How do you grip a surface where greasy and charged side chains lie side by side? That is the problem posed by this GNAT family acetyltransferase from Bifidobacterium. Covering a nonpolar group releases water, but covering a charge is costly unless it finds a partner.

The target sequence is MEDRIIVRHIASQDFETKAAVQAQTWRETYKGLLPQWLVDRITPEFALSVTKRHDPATVFVAFVDGRLVGFAEFCDPARPPSDYPETAELASLYVLKQCQGLGIGRRLVESVFAAVSRPRLVLWVFDGNLKAQAFYRHMGFEPTGRFQLEDGGELRSSEFANFDASVSA

The starting design, a 75-residue minibinder, is HKMTDEELREKLKEEMGEEFDEFFDSLVEEWPSGGENGTNEAIQEKPKGMTNDEIYEYLRRQYRKFRERKKEEAQ

The predicted pose of the binder on its target:
């Protein structure tokens, strides 16, 4: 069962497929929340340009039965405002909706843990994304009390960390 | 008369000028990690939508932050 899931660093032959997955998940996230002309900017071509700018060493892709179905990306060190000491960031994690619940997200997060040079991780997750929040709590993350996009309603996001951020500030 | 999506786009384009495309590309890249749309345990609830007036004010605030970052990077 677990042998059906392969997680590895992205390679150049994966770029177009990963970009298509990324565009699909971004569009699914923002549909109905933002104007259609803005959602329409989230094309596979846009996502490909983003993918090509990023260091492949910071990107993992996941396959089920040879099909790319998810990816994760990290920043080492973490980006502002999450610039705590000795901290990296899980910058994105996406799994296609029809492939969720198969342990793919866990495998991706574990790969990021093994790859980062720092013991601490942060991430940001939409306040309205209760499934992702429950998943991250299961993976050992807890909210720090920081927010982004405070006036965006459920587009507001909360910072989560796998360490006690209140004593590390 | 409620502001349409196209009216919002044109208003922002007038205000941002040549920075319009760069700003929106930067904004999309900086959007937070969404995680999985569903995990093993819970049904995802969709966020409530914003009106175009609310989106306009939000985007203007993000655009100001974007300009401040560009100014700092140029120093």
């Amino acid at each position: 069962m677990e042998d059906r899931i392969i997680v590895r660093h992205i390679a150049s032959q994966d770029f177009e497929t990963k970009a298509a997955v990324q565009a699909q998940t971004w569009r699914e996230t923002y549909k109905g929340l933002l104007p259609q002309w803005l959602v329409d900017r989230i094309t596979p071509e846009f996502a490909l340009s983003v993918t090509k700018r990023h260091d492949p060493a910071t990107v993992f892709v996941a396959f089920v039965d040879g099909r790319l179905v998810g990816f994760a990306e990290f920043c080492d060190p973490a980006r502002p405002p999450s610039d705590y000491p000795e901290t990296a960031e899980l910058a994105s994690l996406y799994v296609l909706k029809q492939c969720q619940g198969l342990g793919i997200g866990r495998r991706l997060v574990e790969s990021v843990f093994a790859a980062v040079s720092r013991p601490r991780l942060v991430l940001w997750v939409f306040d309205g994304n209760l499934k992702a929040q429950a998943f991250y709590r299961h993976m050992g993350f807890e909210p720090t009390g920081r927010f982004q996009l405070e006036d965006g309603g459920e587009l507001r996001s909360s910072e989560f960390a796998n360490f006690d951020a209140s004593v590390s500030a | 008369h409620k502001m349409t999506d196209e009216e919002l786009r044109e208003k922002l384009k007038e205000e941002m000028g040549e920075e319009f495309d760069e700003f929106f590309d930067s904004l999309v890249e900086e959007w937070p990690s969404g995680g999985e749309n569903g995990t093993n345990e819970a049904i995802q609830e969709k966020p409530k939508g914003m009106t175009n007036d609310e989106i306009y004010e939000y985007l203007r605030r993000q655009y100001r932050k974007f300009r401040e970052r560009k100014k700092e990077e140029a120093q």

Every structure and outcome here comes from computation, and none from measurement. Each round alters the incumbent, the best design so far, and its changes carry forward only if the variant comes out ahead. All changes are in the binder.

What does p.Glu36Ala do in the loop after helix 2?

Prediction: The variant draws level with the start. Glutamate lies against target Val95 and Gln100, whereas alanine only grazes target Tyr136, and binder Trp31 picks up target Phe126. The glutamate seems dispensable here.

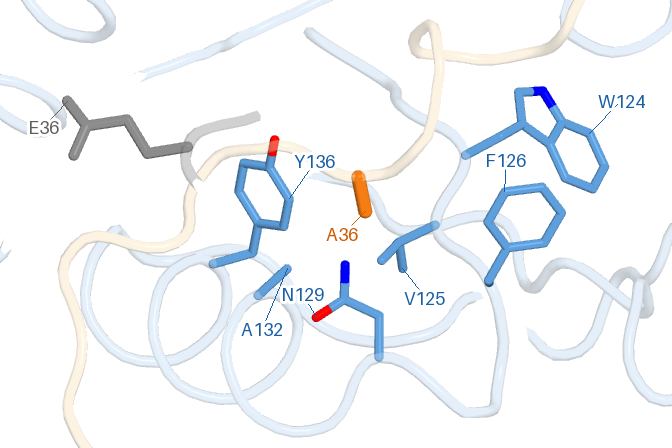
The p.Glu36Ala change, old side chain gray and new orange, with target residues including Asn129 and Tyr136 in blue. The close-ups each come from a single predicted structure, whose polar contacts are dashed; only those that persist from model to model count as bonds in the text.

How about p.Arg9Trp with p.Ser33Gln?

Prediction: The pair is expected to hurt. In the incumbent, the helix 1 arginine rests on target Trp37, while the helix 2 serine meets target Ser92 and pairs backbones with target Trp124. Larger replacements may crowd these sites, but the variant has no reliable placement to inspect.

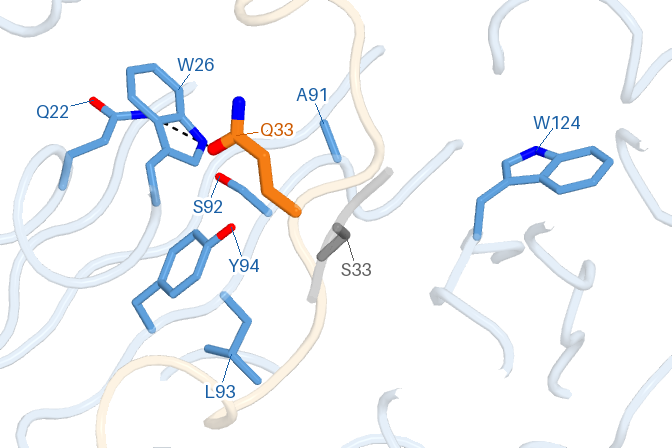
The p.Ser33Gln change with target Ser92, Leu93 and Trp124.

What follows from p.Phe24His and p.Glu45Lys?

Prediction: This design falls far behind, with no trustworthy pose. The helix 2 phenylalanine covers target Trp37, Leu38 and Arg41, while the helix 3 glutamate hardly reaches target Leu130. A more polar ring might suit that patch poorly, though the charge reversal could also contribute.

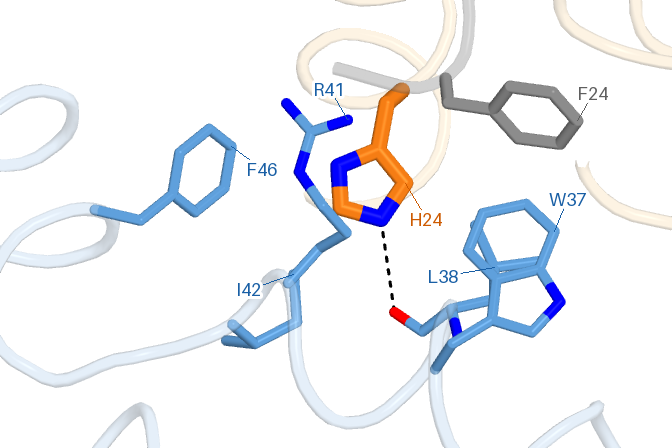
The p.Phe24His change with target Trp37, Leu38 and Arg41.

Does p.Val28Leu matter in helix 2?

Prediction: It is expected to strengthen binding, and becomes the incumbent. Valine contacts target Trp26 and Phe46. In a shifted pose, leucine keeps Phe46 and trades Trp26 for target Leu38, Arg41 and Ile42. Its extra reach probably fills this largely nonpolar patch better.

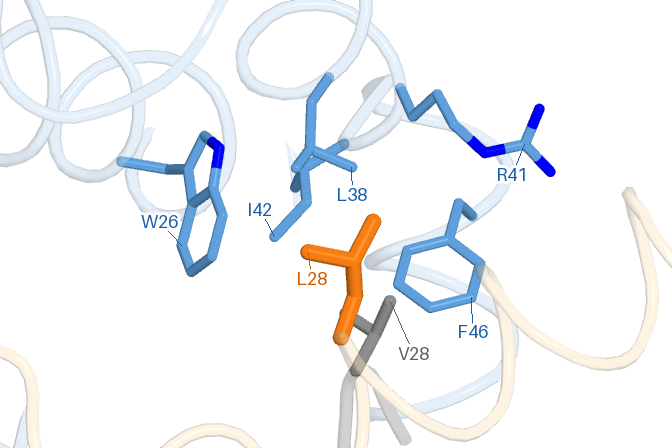
The p.Val28Leu change with target Trp26, Leu38, Ile42 and Phe46.

What about p.Phe24Tyr, p.Glu36Met and p.Asn37Leu together?

Prediction: They come out behind. Tyrosine adds a hydroxyl to the ring facing target Trp37, methionine replaces a loop glutamate now lying against target Leu93 and Phe135, and leucine cannot reproduce asparagine's hydrogen bond to target Thr29. The pose is uncertain, and so is the cause.

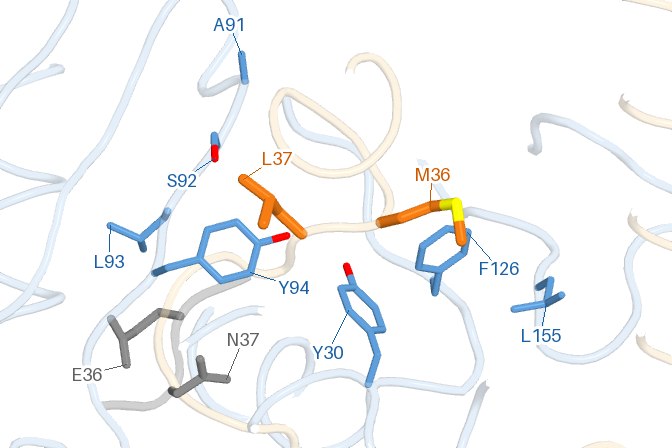
The p.Glu36Met and p.Asn37Leu changes, overlaid on the earlier pose, with target Tyr30, Ser92 and Leu93.

How does helix 2 take p.Phe20His, p.Asp21Pro and p.Phe24Tyr?

Prediction: Binding is expected to weaken greatly, and no dependable pose emerges. Both phenylalanines ordinarily touch target Trp37, and the aspartate forms a salt bridge with target Arg41. Proline removes that charge and may distort the helix, but its share cannot be separated out.

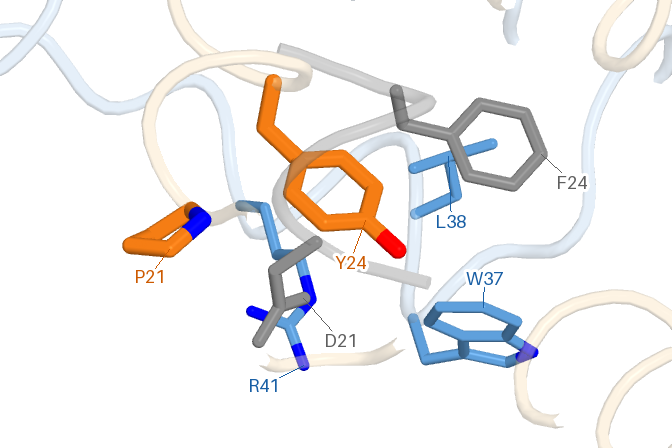
The p.Phe24Tyr and p.Asp21Pro changes with target Trp37, Leu38 and Arg41.

And p.Phe24Glu, p.Glu29His and p.Trp31Ile in the same helix?

Prediction: The result is roughly a tie, in a different pose. Glutamate swaps the ring's packing for a salt bridge to target Arg41. Histidine gives up target Val50 and the bridge to target Arg53. Isoleucine keeps target Tyr30 and Leu34, exchanging Phe126 for Trp26 and Ile42. Gains may offset losses.

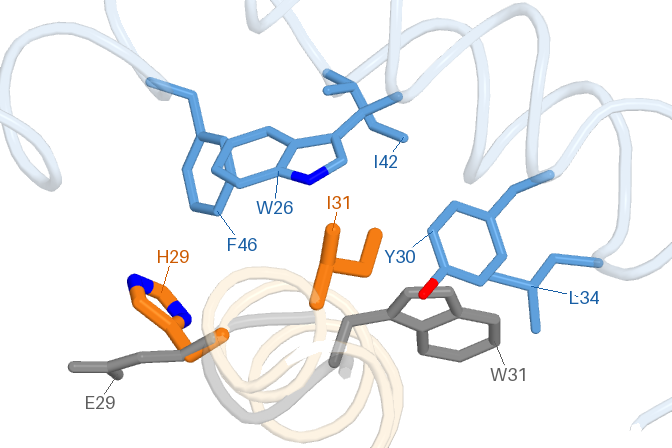
The p.Trp31Ile and p.Glu29His changes with target Trp26, Tyr30, Leu34 and Phe46.

What comes of p.Met50Leu, p.Tyr58Leu and p.Arg61Leu?

Prediction: The design stays about level. Loop position 50 keeps target Leu155 and adds Gly152. In helix 4, position 58 moves from target Leu149 and Leu155 to Gly152, and position 61 loses its salt bridge to target Asp151. That bridge appears inessential in this combination.

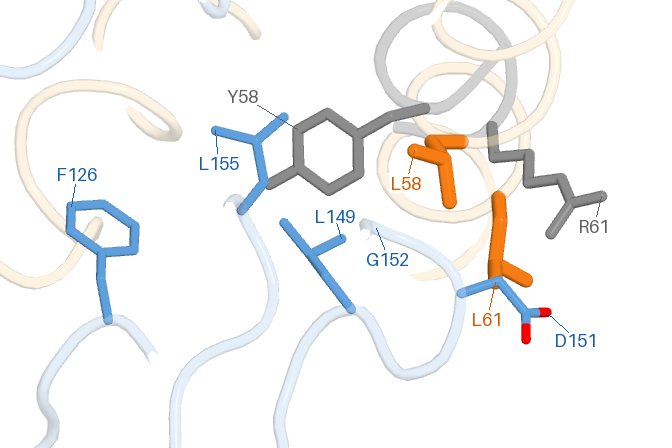
The p.Tyr58Leu and p.Arg61Leu changes with target Leu149, Asp151 and Gly152.

Where do p.Pro47Leu and p.Ile55Leu lead?

Prediction: The pair comes out far ahead and joins the incumbent. In helix 3, position 47 extends from target Leu33 to Tyr30 and Leu34 as well. In helix 4, position 55 adds target Leu34 to Pro35. The pose shifts, and binder Trp31 gains a backbone hydrogen bond with target Trp26 while leaving Phe126. Fuller coverage of a hydrophobic stretch plausibly explains the pair's effect.

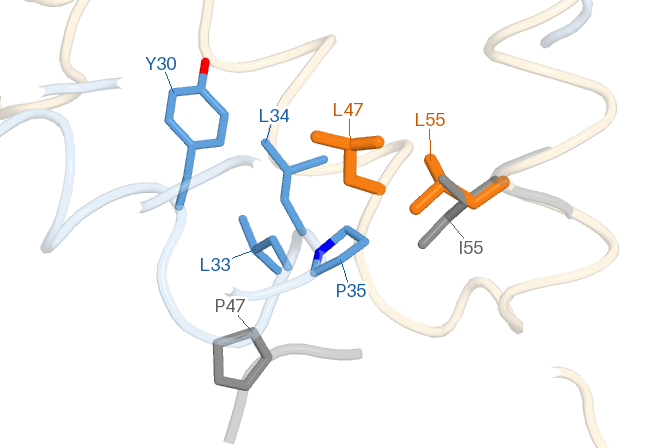
The p.Pro47Leu and p.Ile55Leu changes with target Tyr30, Leu33, Leu34 and Pro35.

What happens with p.Leu28Val and p.Gln62Arg?

Prediction: Together they are expected to weaken binding. Valine retains target Ile42 and Phe46 but loses Leu38. The helix 4 arginine forms a salt bridge with target Asp151, where glutamine makes a hydrogen bond, yet binder Glu30 also approaches that like charge. Lost packing would fit the earlier result at position 28, though repulsion may contribute.

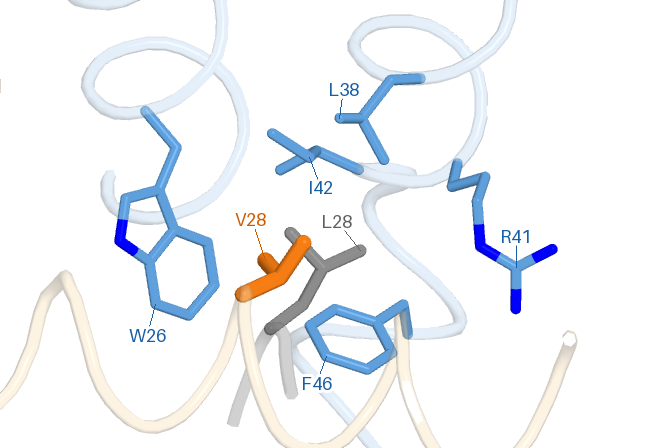
The p.Leu28Val change with target Leu38, Ile42 and Phe46.

What is the effect of p.Lys46Ala in helix 3?

Prediction: It comes out behind. Lysine lies along target Glu150 and hydrogen-bonds to the backbone of target Asp151. Alanine instead touches target Glu154 in a shifted pose. A long, positive side chain seems to suit this acidic loop.

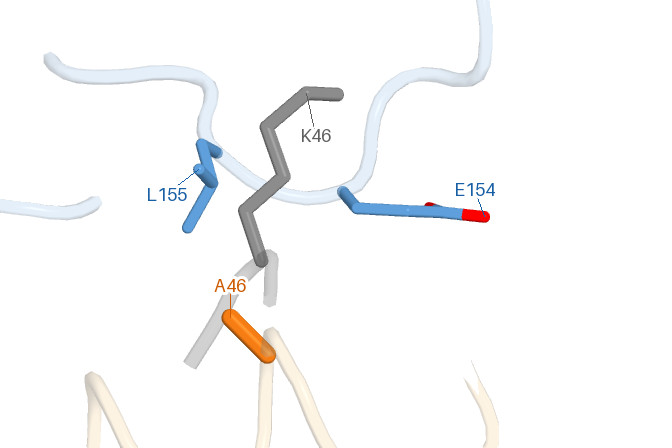
The p.Lys46Ala change with target Glu154 and Leu155.

How do p.Glu41Arg and p.Leu55Phe fare?

Prediction: They make little difference. The helix 3 arginine still meets target Phe126 and Asn129, without glutamate's hydrogen bond to the latter. Phenylalanine keeps target Leu34 and Pro35 and adds Leu38, so the site apparently accepts extra bulk without rewarding it.

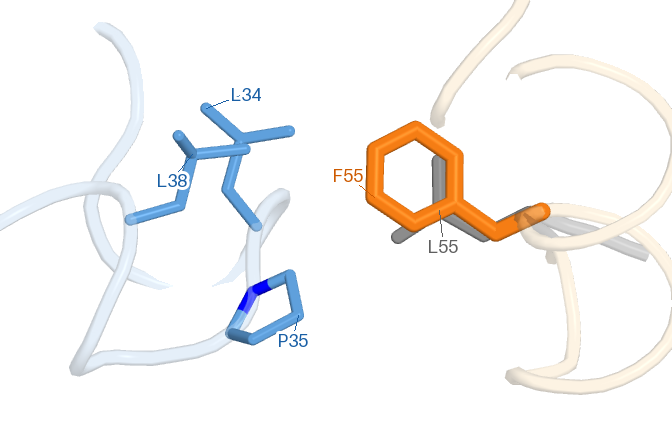
The p.Leu55Phe change with target Leu34, Pro35 and Leu38.

What about p.Glu41Ala alone?

Prediction: The variant roughly matches the incumbent. Alanine loses the hydrogen bond and only brushes target Phe126 and Asn129, suggesting that glutamate's contacts bring little net benefit.

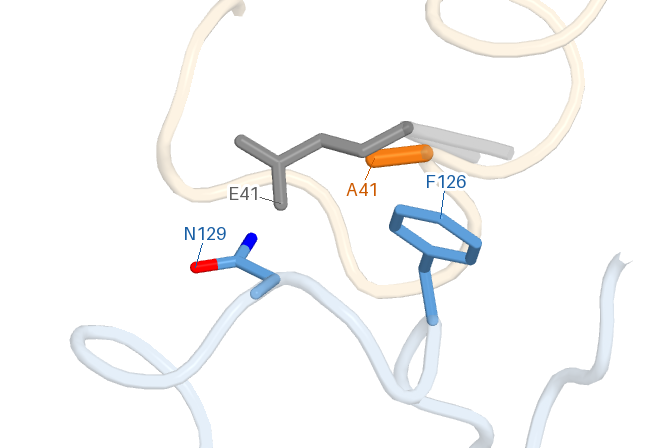
The p.Glu41Ala change with target Phe126 and Asn129.

Where do p.Asp25Tyr, p.Trp31Thr and p.Asn37Ile land?

Prediction: They land far behind, with the pose shifted. Tyrosine keeps target Phe46 but forfeits a salt bridge to target Arg41. Threonine loses tryptophan's packing against target Tyr30 and Leu34. Loop position 37 moves from target Leu93 and Tyr136 to Gln100, Lys131 and Ala132. Any of these could contribute.

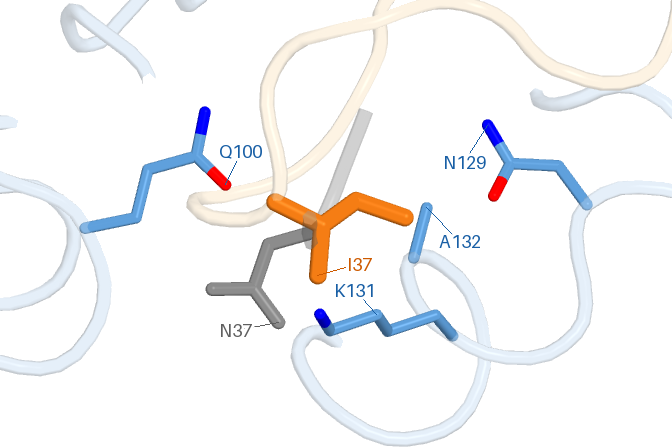
The p.Asn37Ile change with target Gln100, Lys131 and Ala132.

What do p.Arg9Lys, p.Pro32Met and p.Glu41Arg bring?

Prediction: The trio is expected to help and carries forward. Lysine preserves the contact with target Trp37, and arginine keeps target Phe126 while losing Asn129. Where proline skims target Trp26 and Tyr30, methionine in helix 2 nestles against target Gln22, Trp26, Phe46 and Ala47, with a backbone hydrogen bond to Gln22. That packing is a plausible cause, although no variant isolates it.

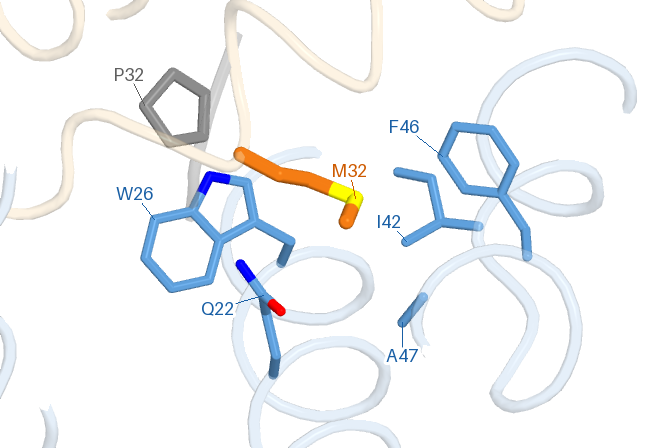
The p.Pro32Met change with target Gln22, Trp26, Phe46 and Ala47.

How does the incumbent respond to p.Glu29Pro, p.Glu36Phe and p.Ile43Leu?

Prediction: These are expected to hurt badly. Proline removes the salt bridge to target Arg53 and may strain helix 2. Phenylalanine finds target Leu93, Ala132, Phe135 and Tyr136, but position 36 loses its hydrogen bonds to target Leu93 and Asn129. In helix 3, position 43 switches from target Glu150 to Tyr30. The new packing apparently cannot cover the combined cost.

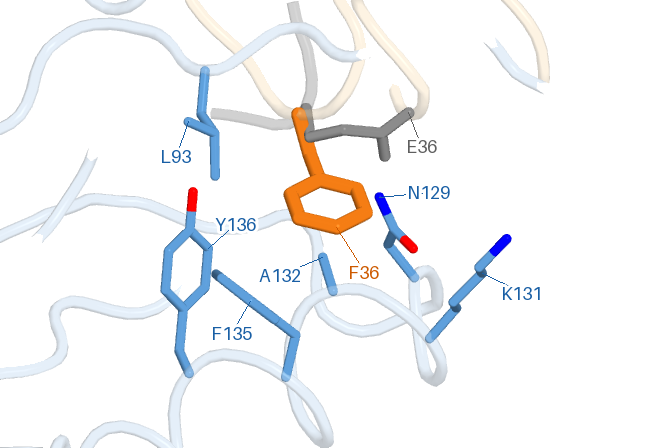
The p.Glu36Phe change with target Leu93, Asn129, Phe135 and Tyr136.

The best design overall carries p.Arg9Lys, p.Val28Leu, p.Pro32Met, p.Glu41Arg, p.Pro47Leu and p.Ile55Leu. It comes out far ahead of the start in the prediction, with a confidently modelled interface.

Its sequence is HKMTDEELKEKLKEEMGEEFDEFFDSLLEEWMSGGENGTNRAIQEKLKGMTNDELYEYLRRQYRKFRERKKEEAQ

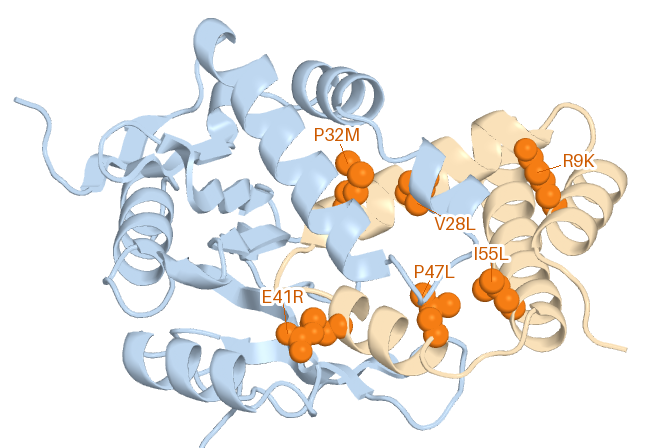
The final complex, target pale blue and binder pale orange, with side chains that differ from the start as orange spheres.

The predictions favor nonpolar side chains with enough reach: leucine at binder position 28 against target Leu38, Ile42 and Phe46, and leucines at binder positions 47 and 55, tested together, around target Leu34. Binder Met32 against target Trp26 belongs to another favored combination. Binder Phe20, Phe24 and Trp31 supply aromatic packing, though the last two prove replaceable in one different pose.

Around that core, the favored design matches charges, with binder Asp21, Asp25 and Glu29 facing target Arg41 and Arg53, and binder Lys46 beside target Glu150 and Asp151. Binder position 41 is permissive. The predictions disfavor trimming binder Leu28 or Lys46, as well as combinations that put proline in place of helix 2's salt-bridging acids or strip its packing and charge pairing without compensation.